# A nanobody at the strand edge of a DUF2249 protein

The starting design was a 125-residue nanobody modelled against a DUF2249 domain-containing protein from Myxococcia. Numbering runs sequentially along each chain and follows no antibody scheme.

Target sequence: MELDIRIVPPREKHPAIFRTFDALGAGEAFTLINDHDPFPLRRQFEATRPGQFQWTYVEVGPVVWRVLIAKSAA

Starting nanobody: QVQLQESGGGLVQAGGSLRLSCAASGGTFSINIMGWFRQAPGKEREFVAASFWRVGFTYYADSVRGRFTISRDNAKNTVYLEMNSLKPEDTAVYYCAATTSPYIRSLSAESFDFWGQGTQVTVSS

This is the structural model for those sequences.
């Protein structure tokens, strides 16, 4: 499952990302697609959902970033 | 600690197929990603394919996508690399690798903590 936030209006990006993550079951994942490094978003995941996610850069720019974001299995 | 053992390398003609195996033992509950790298003479190790053990996701380097398939046998803690339509440029030592980290900055050798001994794959024309 992919979530391409390059086409999402700025104020809707974070709500869409966190809704997608929160709707995942344990062990499920989505690929976030962005036009820049989503490092600030990773910091928000660390702050609000510590220990609950996995984060893997599968494509690292410079034009397209793809990050696999997984909900940890319970 | 995680230990990895590869098998299945050898000599094969161009256009042929080969299947590599990598069995994991010791601390396997902690494995997050297990996959394959390769190193041709005079080159750095390059990513080939990865199996994400905690989710149903696989990822491939562009150079092998559509020709190679990574799969896993959950009961045996083993990953396989099925290599089809082999080319001379696939000639390399193939390494199995694993990481337990939930946070990976890139699919590069630096992100993997545990390595097998390597198995030679030679593709002749």
């Amino acid at each position: 499952m992919e979530l391409d936030i390059r086409i999402v209006p700025p104020r809707e990006k974070h709500p869409a990302i966190f809704r997608t993550f929160d709707a995942l079951g344990a062990g499920e994942a989505f690929t976030l697609i962005n036009d820049h490094d989503p490092f600030p978003l990773r910091r928000q995941f660390e702050a609000t959902r510590p220990g609950q996610f996995q984060w893997t850069y599968v494509e690292v720019g410079p034009v397209v970033w793809r990050v696999l974001i997984a909900k940890s299995a319970a | 600690q995680v230990q990895l053992q590869e098998s299945g390398g050898g000599l094969v003609q161009a256009g042929g197929s080969l299947r590599l195996s990598c069995a994991a033992s010791g601390g396997t509950f902690s494995i997050n990603i297990m996959g394959w790298f390769r190193q041709a003479p005079g080159k750095e190790r390059e990513f080939v394919a990865a199996s994400f053990w905690r989710v149903g996701f696989t990822y491939y380097a562009d150079s092998v996508r559509g020709r190679f398939t990574i799969s896993r046998d959950n009961a045996k803690n083993t990953v396989y690399l099925e290599m089809n339509s082999l080319k001379p440029e696939d000639t390399a030592v193939y390494y199995c690798a694993a990481t337990t980290s939930p946070y990976i900055r890139s699919l590069s050798a630096e992100s993997f903590d545990f390595w097998g001994q390597g198995t030679q794959v030679t593709v002749s024309s």

The nanobody laid CDR3 alongside a target strand. Its Pro102 and Ile104 made backbone hydrogen bonds to target Trp55, with Ile104 also bonding to target Tyr57, while its Tyr103 rested against target Phe53 and Trp55. CDR2 covered the neighbouring sheet, including target Ala29, Thr56, Val58 and Leu68, and CDR1 reached target Gln54.

All structures and binding effects here are computed estimates that would need confirming by experiment.

## CDR3 along the target strand

Trial 1 made I104L/R105M. Binder Ile104 had paired with the strand and touched target Thr56, while binder Arg105 lay near the like-charged target Arg42. With these substitutions, the nanobody was predicted to bind less well, and they were dropped. The variant could not be placed reliably. Leucine favours strand geometry less than β-branched isoleucine, which may have outweighed any relief of charge repulsion.

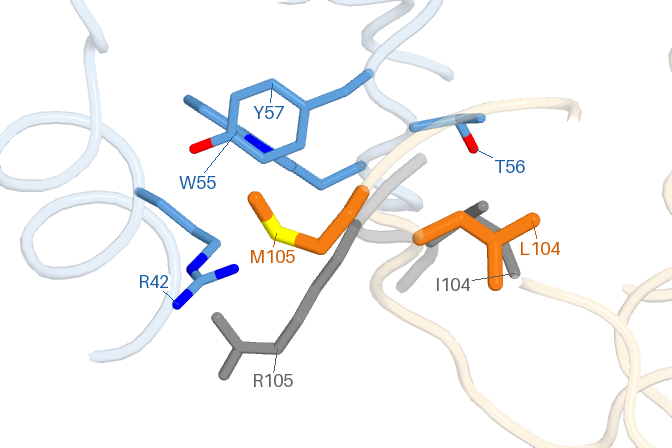
I104L/R105M near target Arg42, Trp55, Thr56 and Tyr57, with old side chains gray, new ones orange and target residues blue. The close-ups each come from a single predicted structure, whose polar contacts are dashed; the text follows the consensus of the predictions, so the two can differ.

Trial 2 tried N32G/R105I, replacing that same arginine and the asparagine that hydrogen-bonded to target Gln54. The predicted effect on binding was an improvement, making this the best design so far. Binder Gly32 made no lasting contact, but the pose shifted, and binder Ile105 now touched target Thr56 and paired with the backbone of Trp55 and Tyr57. Exchanging a repelled charge for a strand-forming residue plausibly helped, although the substitutions were not separated.

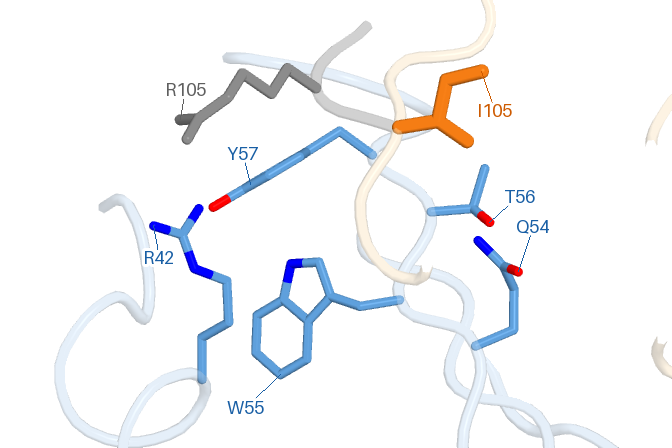
R105I with target Arg42, Gln54, Trp55, Thr56 and Tyr57.

Trial 3 made P102R, where the proline's backbone now hydrogen-bonded to target Gln54. Predicted affinity fell steeply, and the proline stayed. No dependable pose emerged. Proline restricts its own backbone and probably set up the approach of CDR3 to the strand, which a long, flexible arginine could not do.

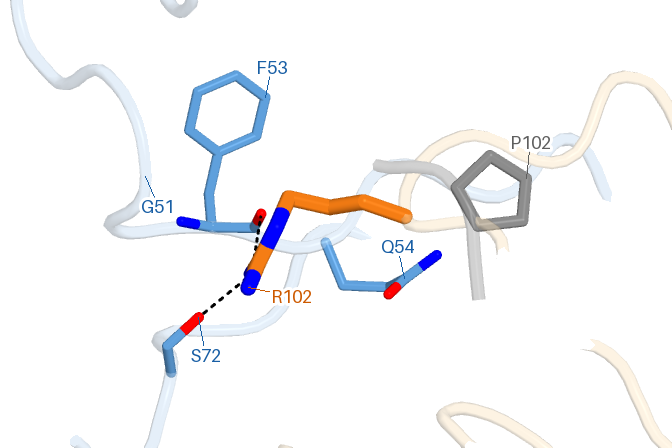
P102R beside target Gly51, Phe53, Gln54 and Ser72.

Trial 4 combined G32F/P102R/S106L. Binder Gly32 had no regular partner, Pro102 bonded to target Gln54, and Ser106 grazed target Tyr57 and Val60. The computed strength of binding shrank, and the set was discarded. Placement was again uncertain. Since P102R had been damaging alone, the result said little about its companions.

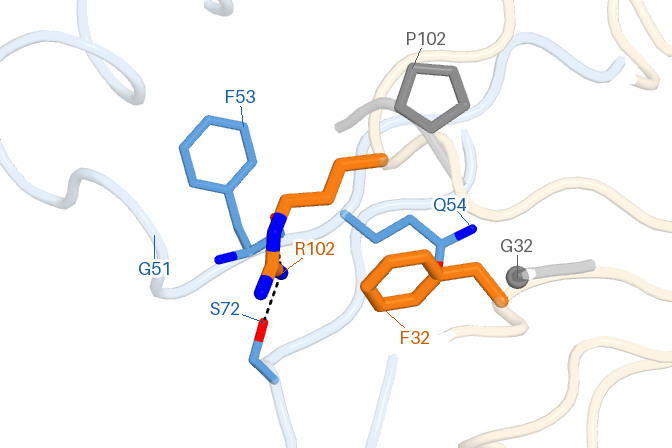
P102R and G32F near target Gly51, Phe53, Gln54 and Ser72.

Trial 5 introduced R54N/S106L/L107R. Binder Arg54 had no stable contact, Ser106 was still peripheral, and Leu107 lay against target Thr56 and Val58 while bonding to the backbone of Tyr57. The variant was predicted to outperform the best design so far and replaced it.

The pose moved again. Binder Leu106 took over the Thr56 contact and the Tyr57 bond, Arg107 hydrogen-bonded to the backbone of target Val58, and Asn54 just brushed target Gly27. Binder Pro102 also regained the backbone bond to target Trp55 that it had lost in trial 2. I suspect the loop had found a better register along the strand, though no single substitution can take the credit.

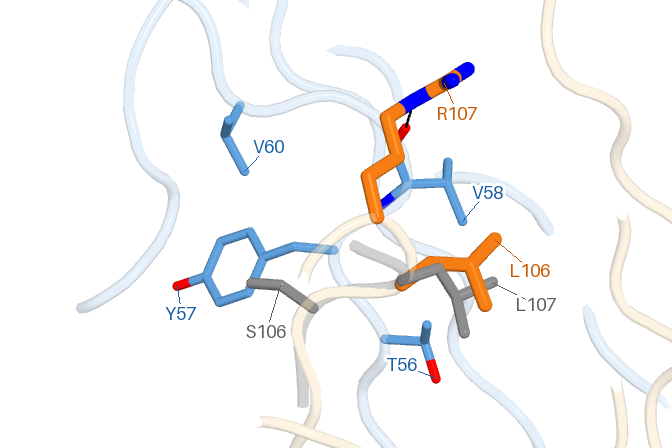
L107R and S106L with target Thr56, Tyr57, Val58 and Val60.

## Around target Tyr57 and Val58

Trial 6 made Y59V/I105M. Binder Tyr59 had rested on target Val58, and Ile105 by now lay on target Tyr57. The nanobody bearing this pair underperformed in the prediction, so neither was kept. Binder Val59 still touched Val58, and Met105 reached target Val60 as well as Tyr57, so the contacts do not explain the loss. A smaller side chain at 59 or a more flexible one at 105 could have been responsible.

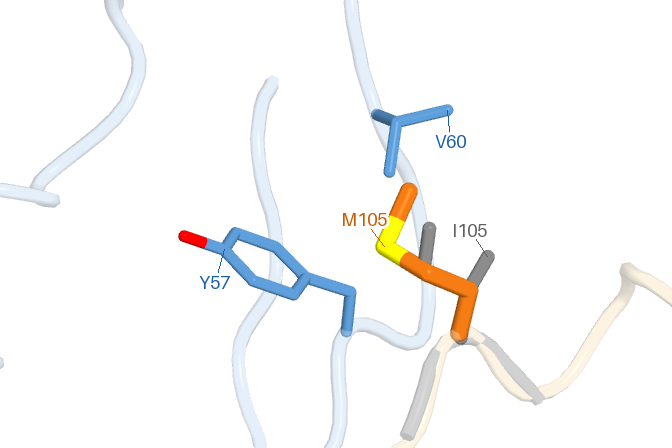
I105M beside target Tyr57 and Val60.

Trial 7 tested I33V/Y59D/L106S. Binder Ile33 skimmed target Thr56, Tyr59 covered target Val58, and Leu106 sat on Thr56 while pairing with target Tyr57. This variant was expected to bind much more weakly and was set aside. It had no trustworthy pose. Putting a carboxylate beside a valine and trading leucine for serine would both strip nonpolar cover from this patch of sheet, which is a likely explanation.

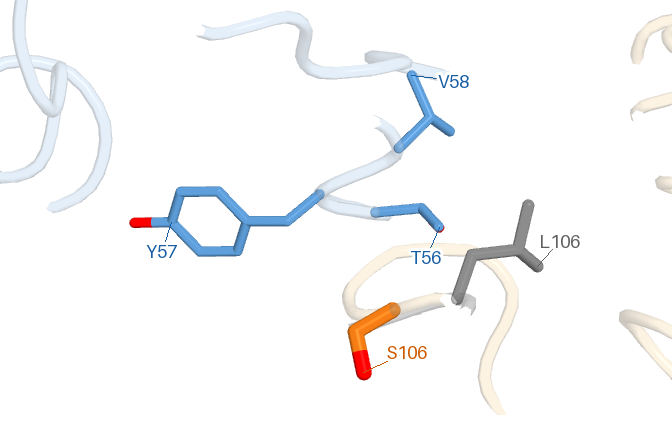
L106S, overlaid on the earlier design's pose, with target Thr56, Tyr57 and Val58.

Trial 8 made I33F/I105P, altering the light contact with target Thr56 and the side chain lying on target Tyr57. The effect on modelled binding was a large reduction, and both isoleucines stayed. The complex could not be modelled with confidence. Proline fits poorly in the middle of a paired strand and may have distorted CDR3, although a bulky ring at binder position 33 could also have crowded the loops.

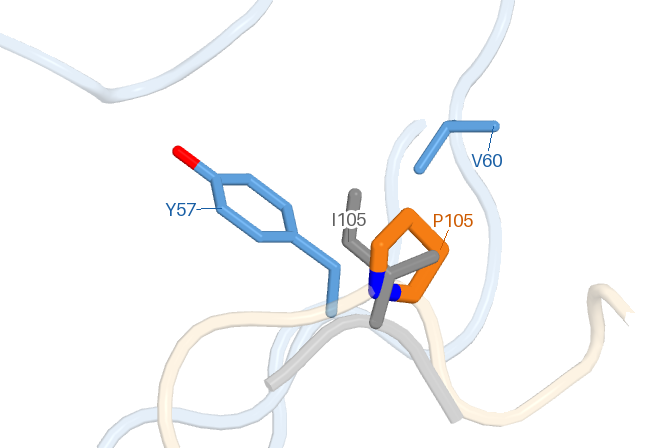
I105P next to target Tyr57 and Val60.

## CDR1 and CDR2 over the sheet

Trial 9 paired G32F/I33V. Binder Gly32 and Ile33 made only glancing contacts, with target Gln54 and Thr56 respectively. Predicted affinity climbed, and both substitutions were carried forward. Binder Phe32 settled against Gln54, Val33 had no regular contact, and Tyr103 lost a contact with target Arg42. A ring can bury much of a glutamine side chain where glycine offers almost nothing, which may account for the gain, though the valine's share is unknown. Both substitutions had appeared earlier in weaker-ranked sets, a reminder of how companions can mask an effect.

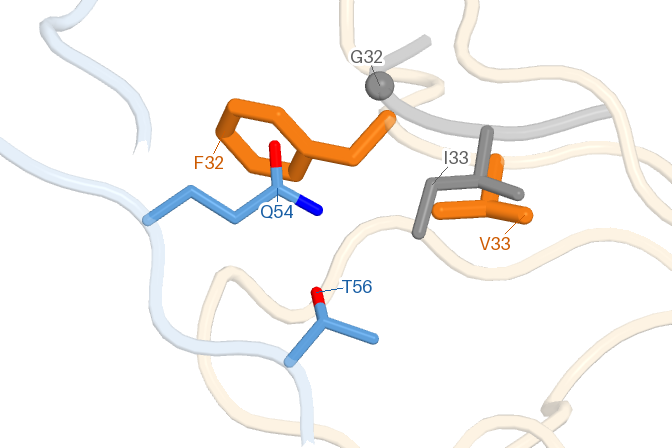
G32F/I33V with target Gln54 and Thr56.

Trial 10 made F52Y/F57H. Both binder phenylalanines touched target Leu68, and Phe52 also covered target Thr56. The predicted strength of binding dropped sharply, and the pair was rejected. The new rings kept those contacts, binder Tyr52 added a hydrogen bond to Thr56, and Tyr103 touched target Arg42 again. Nothing in those contacts explains so large a loss, though burying polar groups near a leucine may have cost more than the bond repaid.

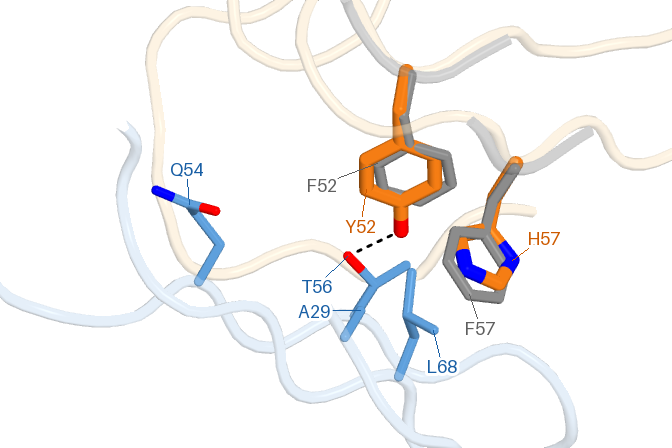
F52Y/F57H near target Ala29, Gln54, Thr56 and Leu68.

Trial 11 tried F57N alone, at the binder ring lying against target Leu68. The variant came out ahead of the best design so far in predicted binding and took its place. Binder Asn57 still touched Leu68, with no new bond to explain the gain. Evidently this position needed no ring and tolerated polarity, which turns suspicion for trial 10 toward Tyr52 without clearing the histidine.

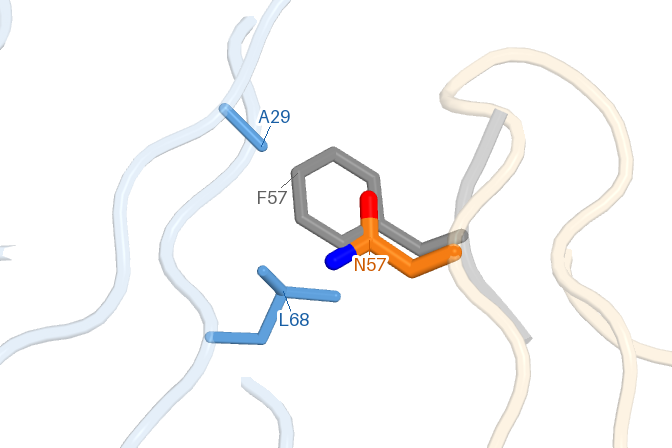
F57N beside target Ala29 and Leu68.

## The surroundings of target Thr56

Trial 12 made I104S/I105L. Binder Ile104 paired with the backbone of target Trp55 and Tyr57 and touched Thr56, while Ile105 lay on Tyr57. The nanobody bearing these substitutions fared far worse in the prediction, and they were dropped. In a shifted pose, binder Ser104 kept the backbone bonds and hydrogen-bonded to Thr56, and Leu105 touched target Tyr57 and Val60. Strand pairing alone therefore seemed insufficient. The β-branched isoleucines probably supplied both shape and nonpolar burial, consistent with trials 1 and 6.

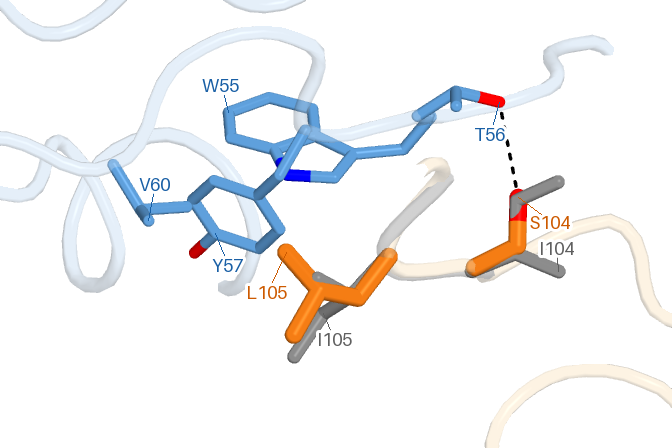
I104S/I105L with target Trp55, Thr56, Tyr57 and Val60.

Trial 13 tested F52W, at the binder ring spanning target Thr56 and Leu68. With tryptophan there, the nanobody was expected to bind less well, so phenylalanine stayed. The indole kept both contacts, reached target Val58 and hydrogen-bonded to Thr56. As with tyrosine, an added bond accompanied weaker predicted binding, suggesting that this site prefers a compact, wholly nonpolar ring.

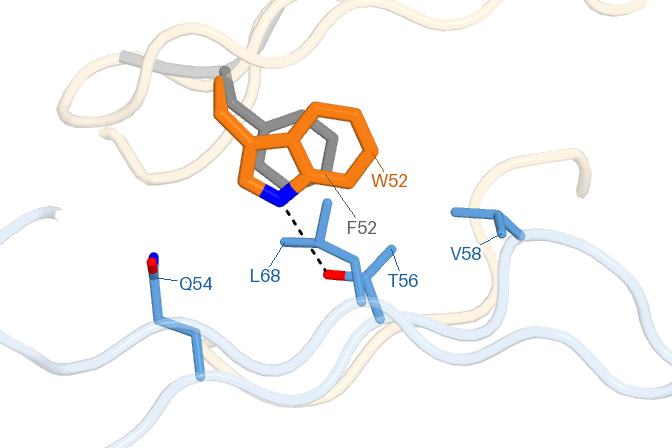
F52W among target Gln54, Thr56, Val58 and Leu68.

Trial 14 made Y103F/L106T. Binder Tyr103 lay against target Arg42, Phe53 and Trp55, while Leu106 covered target Thr56 and Val58 and paired with Tyr57. The computed effect on binding was a severe reduction, and neither was retained. No reliable pose was found. The tyrosine hydroxyl may suit the charged helix nearby, or threonine may have been too short and polar to replace leucine; the trial could not tell these apart.

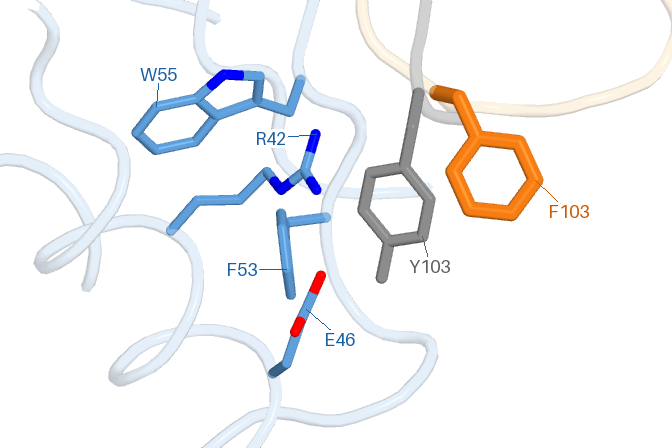
Y103F, overlaid on the earlier design's pose, with target Arg42, Glu46, Phe53 and Trp55.

Trial 15 tried F32L/L106F, changing the binder ring on target Gln54 and the leucine over target Thr56 and Val58. Predicted affinity slipped a long way, and the pair was discarded. The variant's position on the target was uncertain. Both sites remained hydrophobic, so shape probably mattered, with either too little flat surface at 32 or too much bulk at 106.

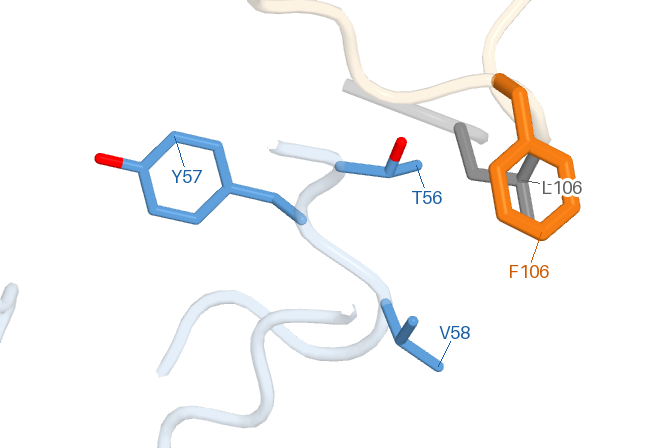
L106F beside target Thr56, Tyr57 and Val58.

## The margins of the interface

Trial 16 made V55T/I104L. Binder Val55 nestled against target Gly27, Glu28 and Ala29, and Ile104 held its place on the strand by target Thr56. Modelled binding weakened greatly, so both original residues stayed. The variant did not dock convincingly. I104L had also featured in trial 1, making it the natural suspect, but a hydroxyl on the small nonpolar contact at 55 may have contributed.

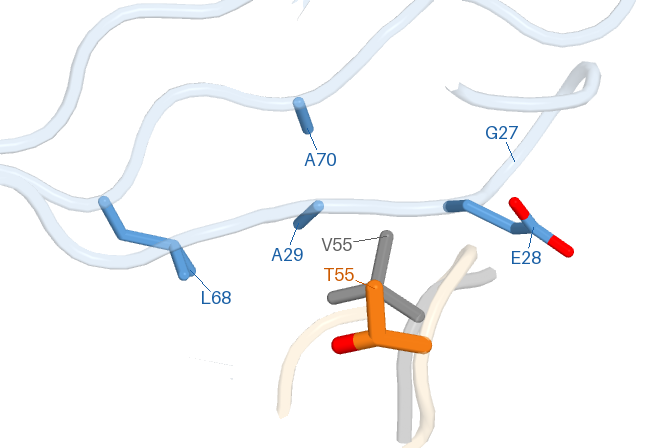
V55T, overlaid on the earlier design's pose, with target Gly27, Glu28, Ala29, Leu68 and Ala70.

Trial 17 made S101R, at a CDR3 serine with no regular target contact. The variant was predicted to outperform the best design so far and was kept. Binder Arg101 found no lasting partner either, although Tyr103 gained a contact with target Glu46 and Val55 lost one with target Gly27. An indirect effect on the loop is possible, but the contacts leave the cause open.

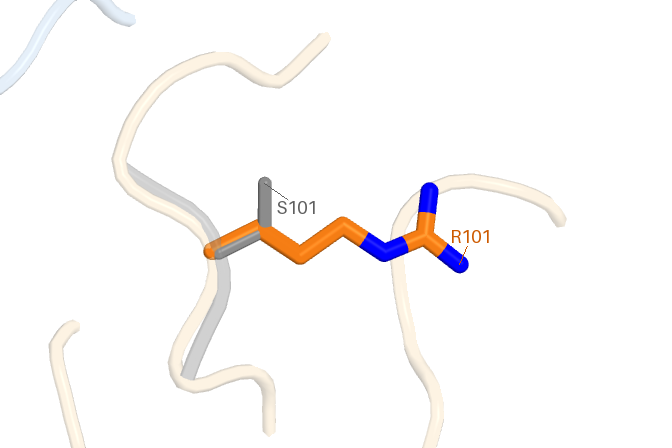
S101R, with no target residue close enough to be drawn.

## What this target asks of a binder

The overall best design came from trial 17 and carried N32F/I33V/R54N/F57N/S101R/R105I/S106L/L107R relative to the start. It was predicted to bind far better than the starting nanobody, through a confidently modelled interface.

Final nanobody: QVQLQESGGGLVQAGGSLRLSCAASGGTFSIFVMGWFRQAPGKEREFVAASFWNVGNTYYADSVRGRFTISRDNAKNTVYLEMNSLKPEDTAVYYCAATTRPYIILRSAESFDFWGQGTQVTVSS

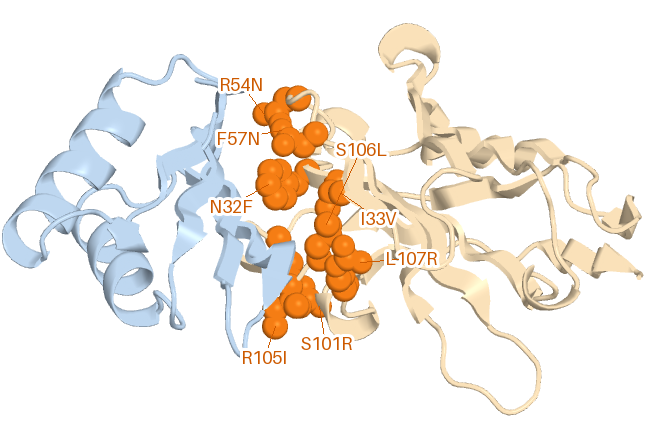
The whole final complex, with the target pale blue, the binder pale orange and side chains that differ from the start as orange spheres.

The predictions favour a CDR3 that pairs with the backbone of target Trp55 and Tyr57 through binder positions 102, 104 and 106. They favour proline at 102, tyrosine at 103 against target Glu46, Phe53 and Trp55, β-branched isoleucines at 104 and 105, and leucine at 106 over target Thr56 and Val58. Around that core, the preferred binder residues were Phe32 on target Gln54, Phe52 across target Thr56 and Leu68, Val55 by target Glu28, Tyr59 on target Val58, and a small polar Asn57 beside target Leu68. Only the preferences at 52, 57 and 102, and the unexplained one for Arg101, rest on single substitutions.

The predictions argue against proline at 105, small polar residues at 104 or 106, and probably a positive charge close to target Arg42. They also discourage giving up a snug nonpolar fit for a side-chain hydrogen bond to target Thr56, since every variant that gained such a bond was predicted to bind more weakly.